Nanobody variants against the RelE toxin

The target was the addiction module toxin RelE from Bacteroidales.

Target sequence: MTDTKGSIDYQKWVKYIDKNQGLFVWYEDTEDGKNILKNIKDVPEEFQKHALALLNKVRCFAKFNSKKNYYDISVGCSEESQRVTITFERRPQIEEIRLFLNMAKYLDAMLLYRGEKKIDEKIIEELEYNSKK

Starting nanobody, numbered sequentially along the chain: EVQLVESGGGLVQPGGSLRLSCAASGFTISDYAMSWVRQAPGKGLEWIGRIYSDGSTYYNPSLESLVTISRDNSKNTLYLQMNSLRAEDTATYYCARMIGSFSPNYYDAAYWGQGTTVTVSS

Predicted structure:
Amino acid sequence: MTDTKGSIDYQKWVKYIDKNQGLFVWYEDTEDGKNILKNIKDVPEEFQKHALALLNKVRCFAKFNSKKNYYDISVGCSEESQRVTITFERRPQIEEIRLFLNMAKYLDAMLLYRGEKKIDEKIIEELEYNSKK
Amino acid sequence: EVQLVESGGGLVQPGGSLRLSCAASGFTISDYAMSWVRQAPGKGLEWIGRIYSDGSTYYNPSLESLVTISRDNSKNTLYLQMNSLRAEDTATYYCARMIGSFSPNYYDAAYWGQGTTVTVSS
Repeated sequence: MTDTKGSIDYQKWVKYIDKNQGLFVWYEDTEDGKNILKNIKDVPEEFQKHALALLNKVRCFAKFNSKKNYYDISVGCSEESQRVTITFERRPQIEEIRLFLNMAKYLDAMLLYRGEKKIDEKIIEELEYNSKK
Repeated sequence: EVQLVESGGGLVQPGGSLRLSCAASGFTISDYAMSWVRQAPGKGLEWIGRIYSDGSTYYNPSLESLVTISRDNSKNTLYLQMNSLRAEDTATYYCARMIGSFSPNYYDAAYWGQGTTVTVSS
């Protein structure tokens, strides 16, 4: 899990995702999200509020894995938490780490690994150098 | 249209075993990632594990030795085998169809069943 540190401007994050439609899809814009909204009564009553909250520019996905029929990357942000949470279903690729470092820079935030270790350009350059050996 | 129905819950003795079922309709379960999630009384949701469309599985590390997820594609049914049950395993168990995931503290379920209750008591 990768987090940002500092107060996150939620509307700025939403604009970032909206500007990157080729990389990210909003949960509500997926076939499943559209179907949940249409058929909310099919969700157990105690989970309906949670499902609706996720389907309102709070959750988006990237890197669809067609073999598993599943997104490898999930990104979330809420006004309450004031941080962006990024989760990978497998080891992130270097280019994916760079993508999220760029997102953090846009948001005037730091990118943290497991909430502790700052990830910056120096770390990425070391990873790229080592992967070429 | 899309429906998930859990069954197989009930009262079981500590140390016992139980197999839960999740019958799916309106879609083919082998085309999607499916998960089991539980909620103990008065607590938040806890994911148990999932099975991806390619058949590979991923479990909550704290439960990995106690549970097995499988499916029978001819019956369009997902299973959760639980062994060595304890009182803390008392919960309502839900199956869910996934499109993405957060581990271990998140679930990104598009569809949920109604749940089946397991009570572990002597």

All structures and outcomes described here were predicted by computation, and none was measured in an experiment.

1. With the starting nanobody as the template, I29F+S101P had a negative predicted effect. Binder Ile29 in CDR1 had no stable target contact, while Ser101 in CDR3 hydrogen-bonded to target Glu89 and, through its backbone, to target Tyr70. Proline lacks serine's hydroxyl and backbone NH, but the variant could not be placed reliably, and neither mutation could be blamed alone.

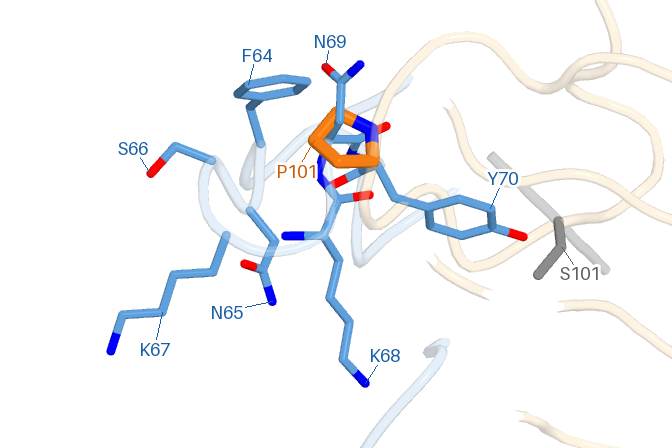
S101P overlaid on the template's pose, with the old side chain gray, the new one orange and target residues Phe64 to Tyr70 blue. Throughout, dashed lines are the polar contacts of just the one model drawn; only those that persist from model to model count as bonds in the text.

2. The Y32N+F102E variant was expected to be a much weaker binder. In the template, Tyr32 only grazed target Asn69, whereas Phe102 rested against Thr87 on a target strand. No dependable pose emerged, but exchanging an aromatic ring for a carboxylate may have cost nonpolar packing.

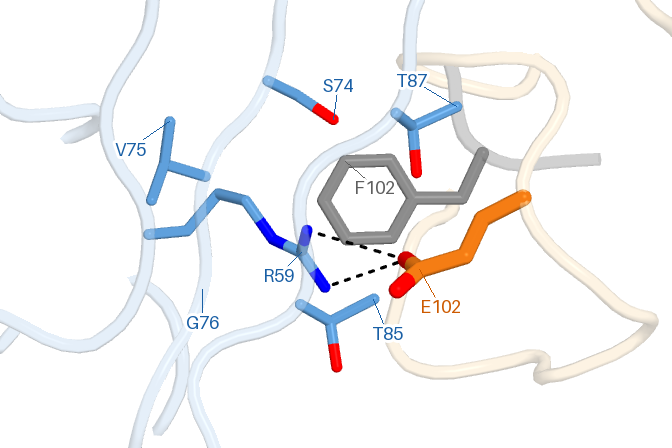
F102E beside target Arg59, Ser74, Thr85 and Thr87.

3. For S101R+A110N+Y111F, the predicted effect was negative. Binder Ala110 had fitted against target Asp32 and Ile36, its backbone bonded to target Tyr27, and binder Tyr111 had hydrogen-bonded to target Asn35. The new arrangement was uncertain, although crowding at position 110 or losing the hydroxyls at 101 and 111 could have contributed.

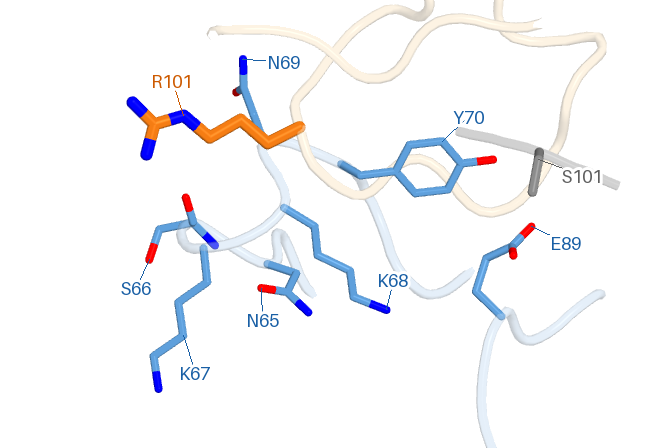
S101R superimposed on the template's pose, near target Lys68, Tyr70 and Glu89.

4. M98E+G100F was expected to give a weaker binder. Binder Met98 had marginal contact with target Tyr70, to which the backbone of binder Gly100 hydrogen-bonded. Glycine permits backbone angles that phenylalanine disfavors, so the loop may have been distorted, though no trustworthy structure confirmed this.

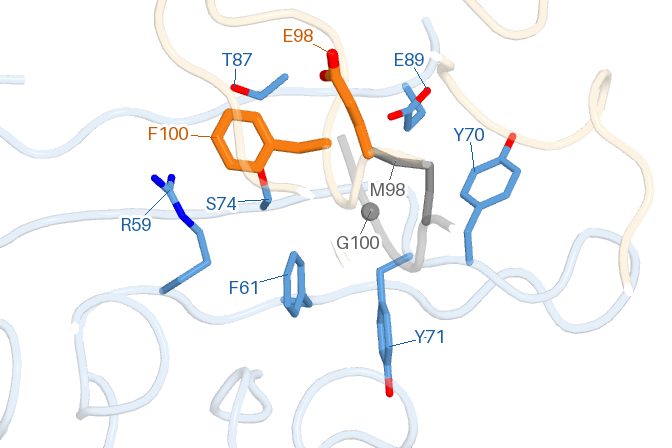
M98E+G100F with target Phe61, Tyr70, Tyr71 and Glu89.

5. The predicted effect of A33S+Y106W was negative. Binder Ala33 had lain against target Tyr70, and binder Tyr106 only skimmed target Arg59 and Thr85. One mutation added polarity at a packing site and the other added bulk, but with the pose unresolved, the contacts did not settle the cause.

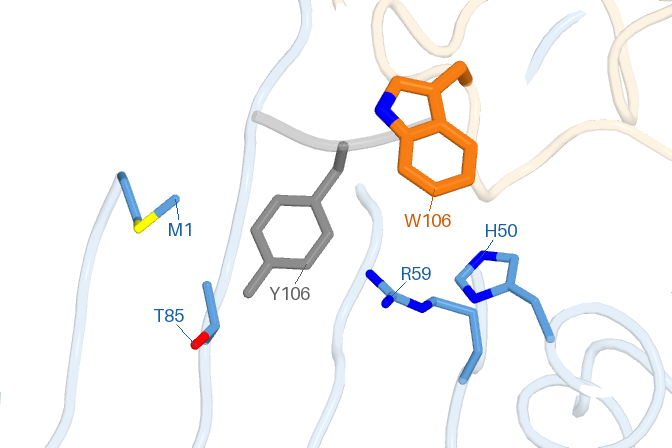
Y106W overlaid on the template's pose, with target His50, Arg59 and Thr85.

6. Y52R+S101G+Y107F had a roughly neutral predicted effect, and the template was kept. Binder Arg52 lost tyrosine's packing against target Lys68 and Tyr70 and its hydrogen bond to Glu89. Binder Gly101 bonded to that glutamate through its backbone, while Phe107 left target His50 and just brushed Leu54. Backbone bonds to target Tyr71 and Tyr27 also disappeared. The contacts did not explain why these losses were tolerated.

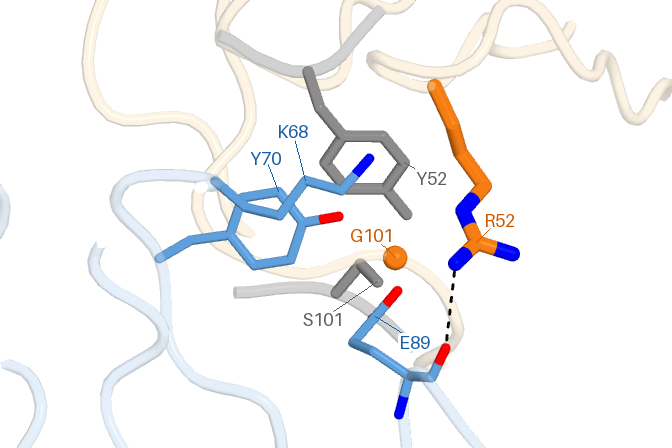
Y52R+S101G near target Lys68, Tyr70 and Glu89.

7. With S53Q+R97K, the nanobody was expected to be a far weaker binder. Its Ser53 had hydrogen-bonded to the backbone of target Lys67 and Lys68, and its Arg97 had formed a salt bridge with target Asp32. The variant's placement was uncertain. Glutamine may have been too long for that loop, and lysine keeps arginine's charge without its hydrogen-bonding geometry.

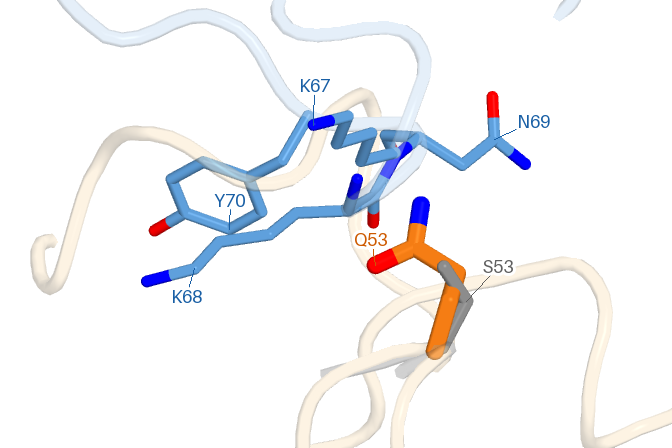
S53Q laid onto the template's pose, beside target Lys67 to Tyr70.

8. Y107R+A110F+Y111K produced a negative predicted effect. The original binder residues all met target helices: Tyr107 at His50, Ala110 at Tyr27, Asp32 and Ile36, and Tyr111 at Asn35. Phenylalanine possibly overfilled alanine's space, but no reliable pose was available to check.

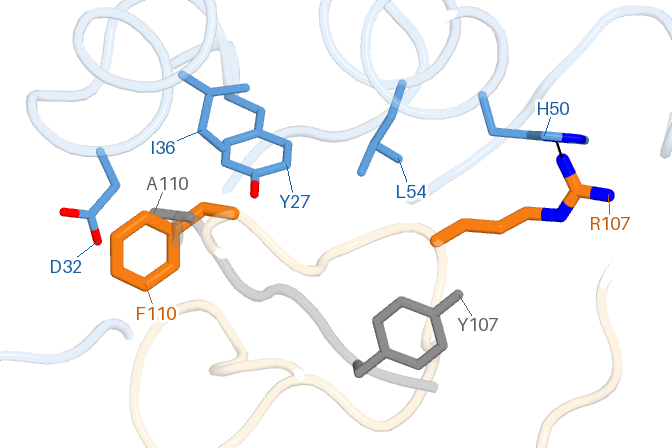
Y107R+A110F with target Tyr27, Asp32, Ile36 and His50.

9. M98G+S101P was expected to make a much stronger binder and became the template. Binder Gly98, like the methionine, scarcely met target Tyr70. Binder Pro101 gave up serine's hydrogen bonds, nestled against target Tyr70, Asp72, Ile73, Ser74, Thr87, Phe88 and Glu89, and made a backbone hydrogen bond to Ser74. Binder Tyr58 also gained packing against target Glu89. The rigid proline ring appeared to suit these strands. Because S101P also featured in trial 1, its context evidently mattered: Gly98 may have let the loop settle, or I29F may have masked a benefit.

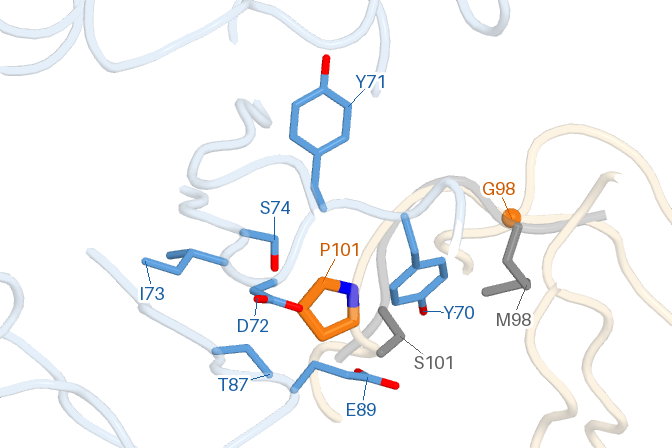
M98G+S101P among target Tyr70 to Ser74, Thr87 and Glu89.

10. Against the new template, the predicted effect of S53T+Y107L+Y111R was strongly negative. Binder Tyr107 had packed against target Phe47 and His50, with a backbone bond to the latter, while binder Tyr111 was only loosely engaged. Lost aromatic packing, or threonine's extra methyl beside the backbone of target Lys67 and Lys68, might have been responsible, but the new contacts were unresolved.

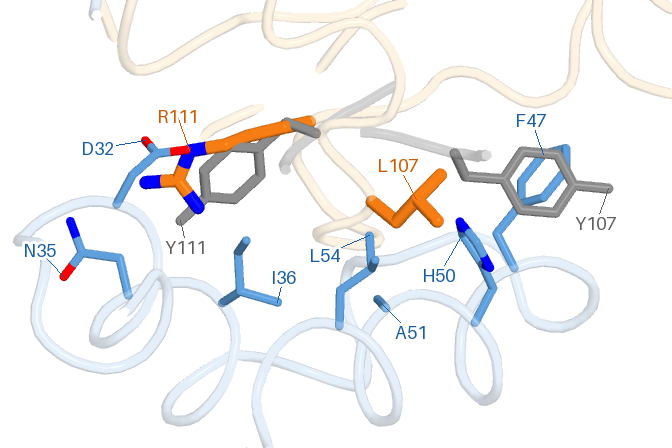
Y107L+Y111R overlaid on the template's pose, with target Asp32, Asn35, Phe47 and His50.

11. A much weaker binder was expected from Y52D+S56Y+Y107Q. Binder Tyr52 had leaned on target Lys68, Tyr70 and Glu89 and hydrogen-bonded to that glutamate, while binder Ser56 hardly reached target Lys68. No pose was convincing, but Asp52 could have repelled target Glu89, and the binder also lost its ring at 107.

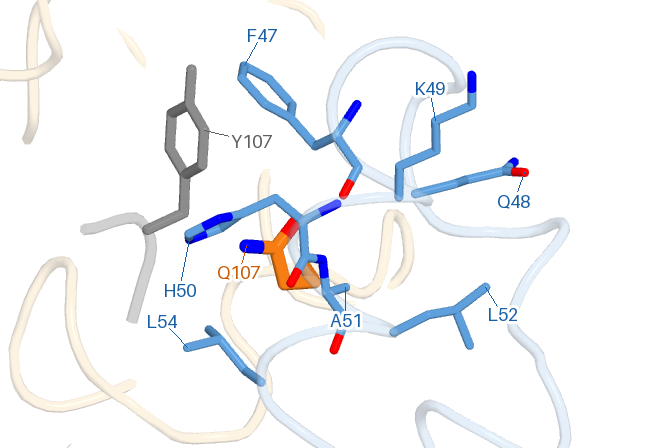
Y107Q superimposed on the template's pose, beside target Phe47, His50 and Leu54.

12. R50Y+S103Y+Y107T had a large negative predicted effect. Binder Arg50 had packed against and hydrogen-bonded to target Tyr70 while forming a salt bridge with Glu89. Binder Ser103 was peripheral. Tyrosine cannot replace that charge pairing, and threonine offers less surface than Tyr107 did, so either loss may have mattered. The variant's geometry remained uncertain.

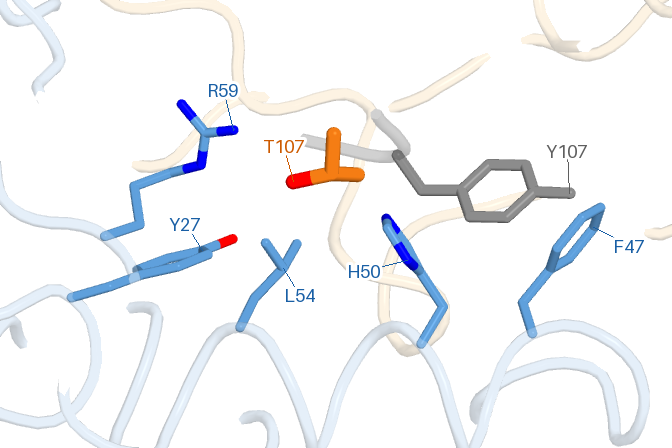
Y107T laid onto the template's pose, near target Phe47, His50, Leu54 and Arg59.

13. The D54G+G98E+P101G variant was expected to be a far weaker binder. Binder Asp54 and Gly98 had made only glancing contacts, whereas Pro101 had fitted closely against the target strands. Removing its ring plausibly sacrificed packing and rigidity, though the trial neither isolated that mutation nor yielded a dependable pose.

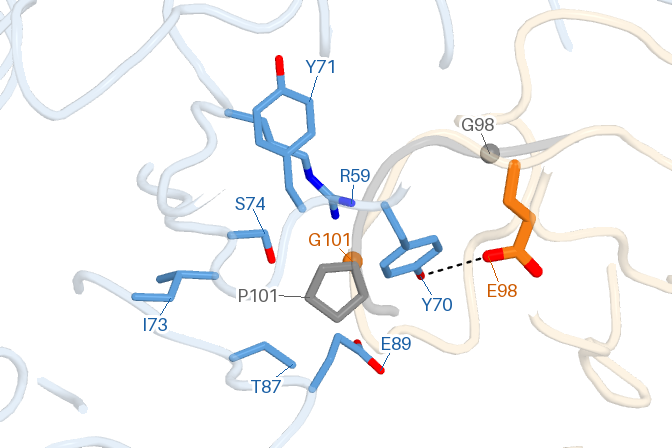
G98E+P101G with target Tyr70, Ile73, Ser74 and Glu89.

14. For Y52F+R97K, the predicted effect was strongly negative. Neither new residue held a stable target contact, so the binder lost Tyr52's packing and bond to target Glu89, along with Arg97's salt bridge to target Asp32. The nanobody shifted, bringing its Tyr32 against target Tyr70, which lost its packing with binder Ala33 and its hydrogen bond to binder Arg50. Even conservative mutations could thus rearrange the modelled interface.

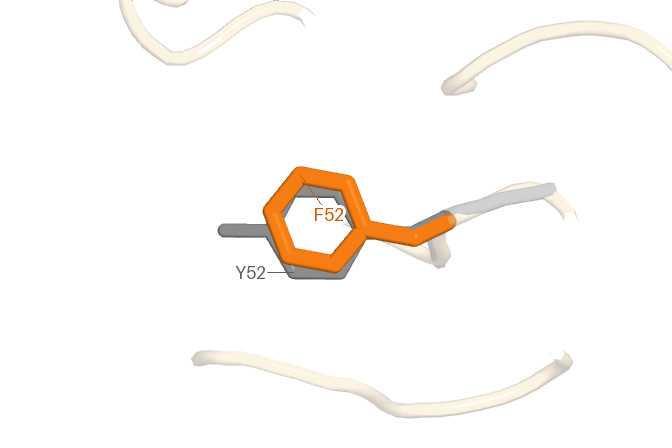
Y52F with the template laid onto the new pose and no target residue near enough to draw.

15. S56T+D108Y was expected to yield a stronger binder and was carried forward. Binder Asp108 had only skirted target Tyr27, Leu54 and Arg59, but Tyr108 packed against the latter two. An aromatic ring can cover both leucine and arginine's long side chain, which probably helped, since binder position 56 remained at the fringe of target Lys68. Elsewhere, binder Gln39 gained a hydrogen bond to target Glu46, and CDR2 formed backbone-to-backbone bonds with target Lys67 and Lys68, although binder Arg97 lost its salt bridge.

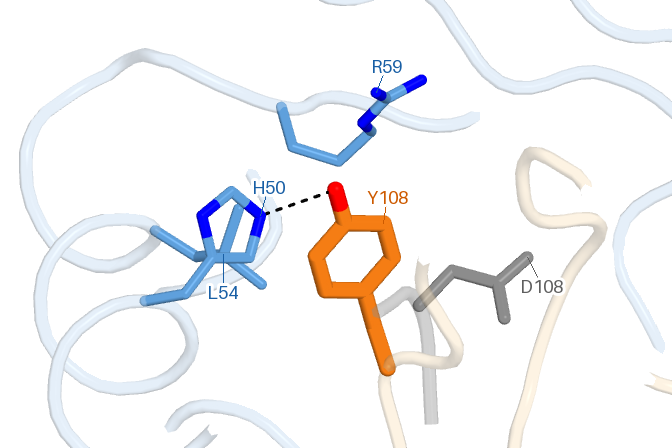
D108Y beside target His50, Leu54 and Arg59.

16. Y58K+Y108D had a strongly negative predicted effect. Binder Lys58 lost tyrosine's packing against target Glu89 and found no steady partner. Binder Asp108 traded aromatic packing for a salt bridge with target Arg59 and a backbone bond to Tyr27. The pose moved, breaking hydrogen bonds from binder Asp31 to target Asn69 and from binder Arg50 to target Tyr70. The new charge pairing apparently did not compensate.

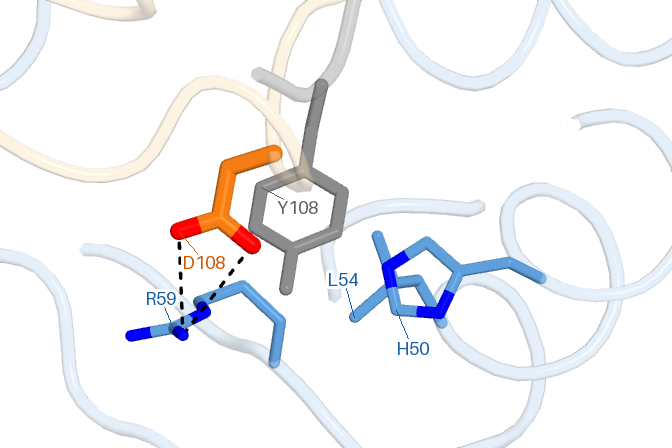
Y108D with target His50, Leu54 and Arg59.

17. With Y32A+T56S+Y58K, the design was expected to be a stronger binder and became the template. Binder Ala32 gave up a faint contact with target Asn69, and binder Ser56 stayed marginal. This time, binder Lys58 formed a salt bridge with target Glu89 and hydrogen-bonded to its backbone. Binder Ser53 gained contacts with target Asn69, while binder Pro101 shifted its packing from target Glu89 toward Tyr70. The contrast with trial 16 suggested that Lys58 could help when Tyr108 supported the pose, though no variant isolated it.

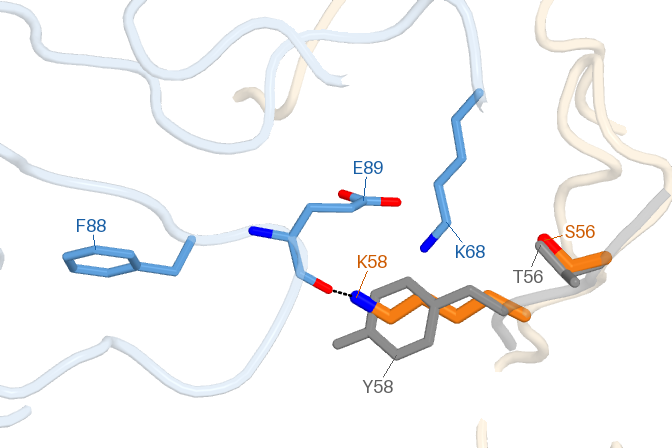
T56S+Y58K near target Lys68, Phe88 and Glu89.

The best design overall came from trial 17. It carried Y32A+Y58K+M98G+S101P+D108Y relative to the start, had a confidently modelled interface, and was expected to be a much stronger binder than the starting nanobody.

Final sequence: EVQLVESGGGLVQPGGSLRLSCAASGFTISDAAMSWVRQAPGKGLEWIGRIYSDGSTKYNPSLESLVTISRDNSKNTLYLQMNSLRAEDTATYYCARGIGPFSPNYYYAAYWGQGTTVTVSS

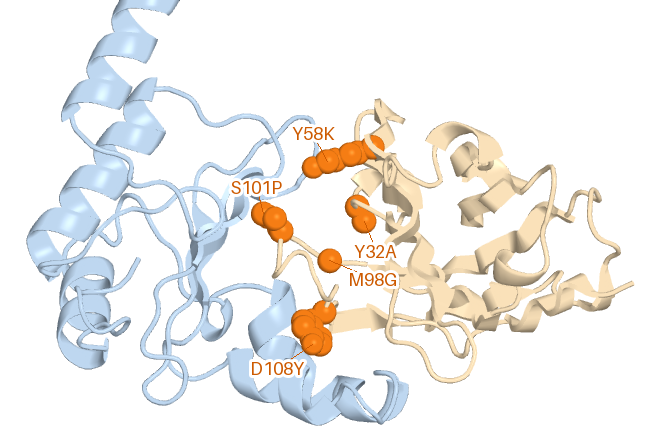
The whole final complex, with the target pale blue, the binder pale orange and side chains that differ from the start as orange spheres.

The predictions favored a CDR3 with proline at 101 against the target strands, paired with glycine at 98, and an aromatic residue at 108 against target Phe47, His50 and Leu54. In the final model, hydrophobic binder Ile99 and Phe102 both met target Phe61, while binder Arg97 again paired with target Asp32. In CDR2, they favored positive side chains at 50 and 58 and tyrosine at 52 around target Glu89, with a small serine at 53 beside the target's Lys67 to Asn69 loop.

The predictions disfavored combinations that put acidic residues at binder positions 52, 98, 102 or 108, enlarged Ser53, Gly100 or Ala110, or replaced Arg50 or Arg97. Because every trial combined mutations, these preferences remained inferences about individual positions.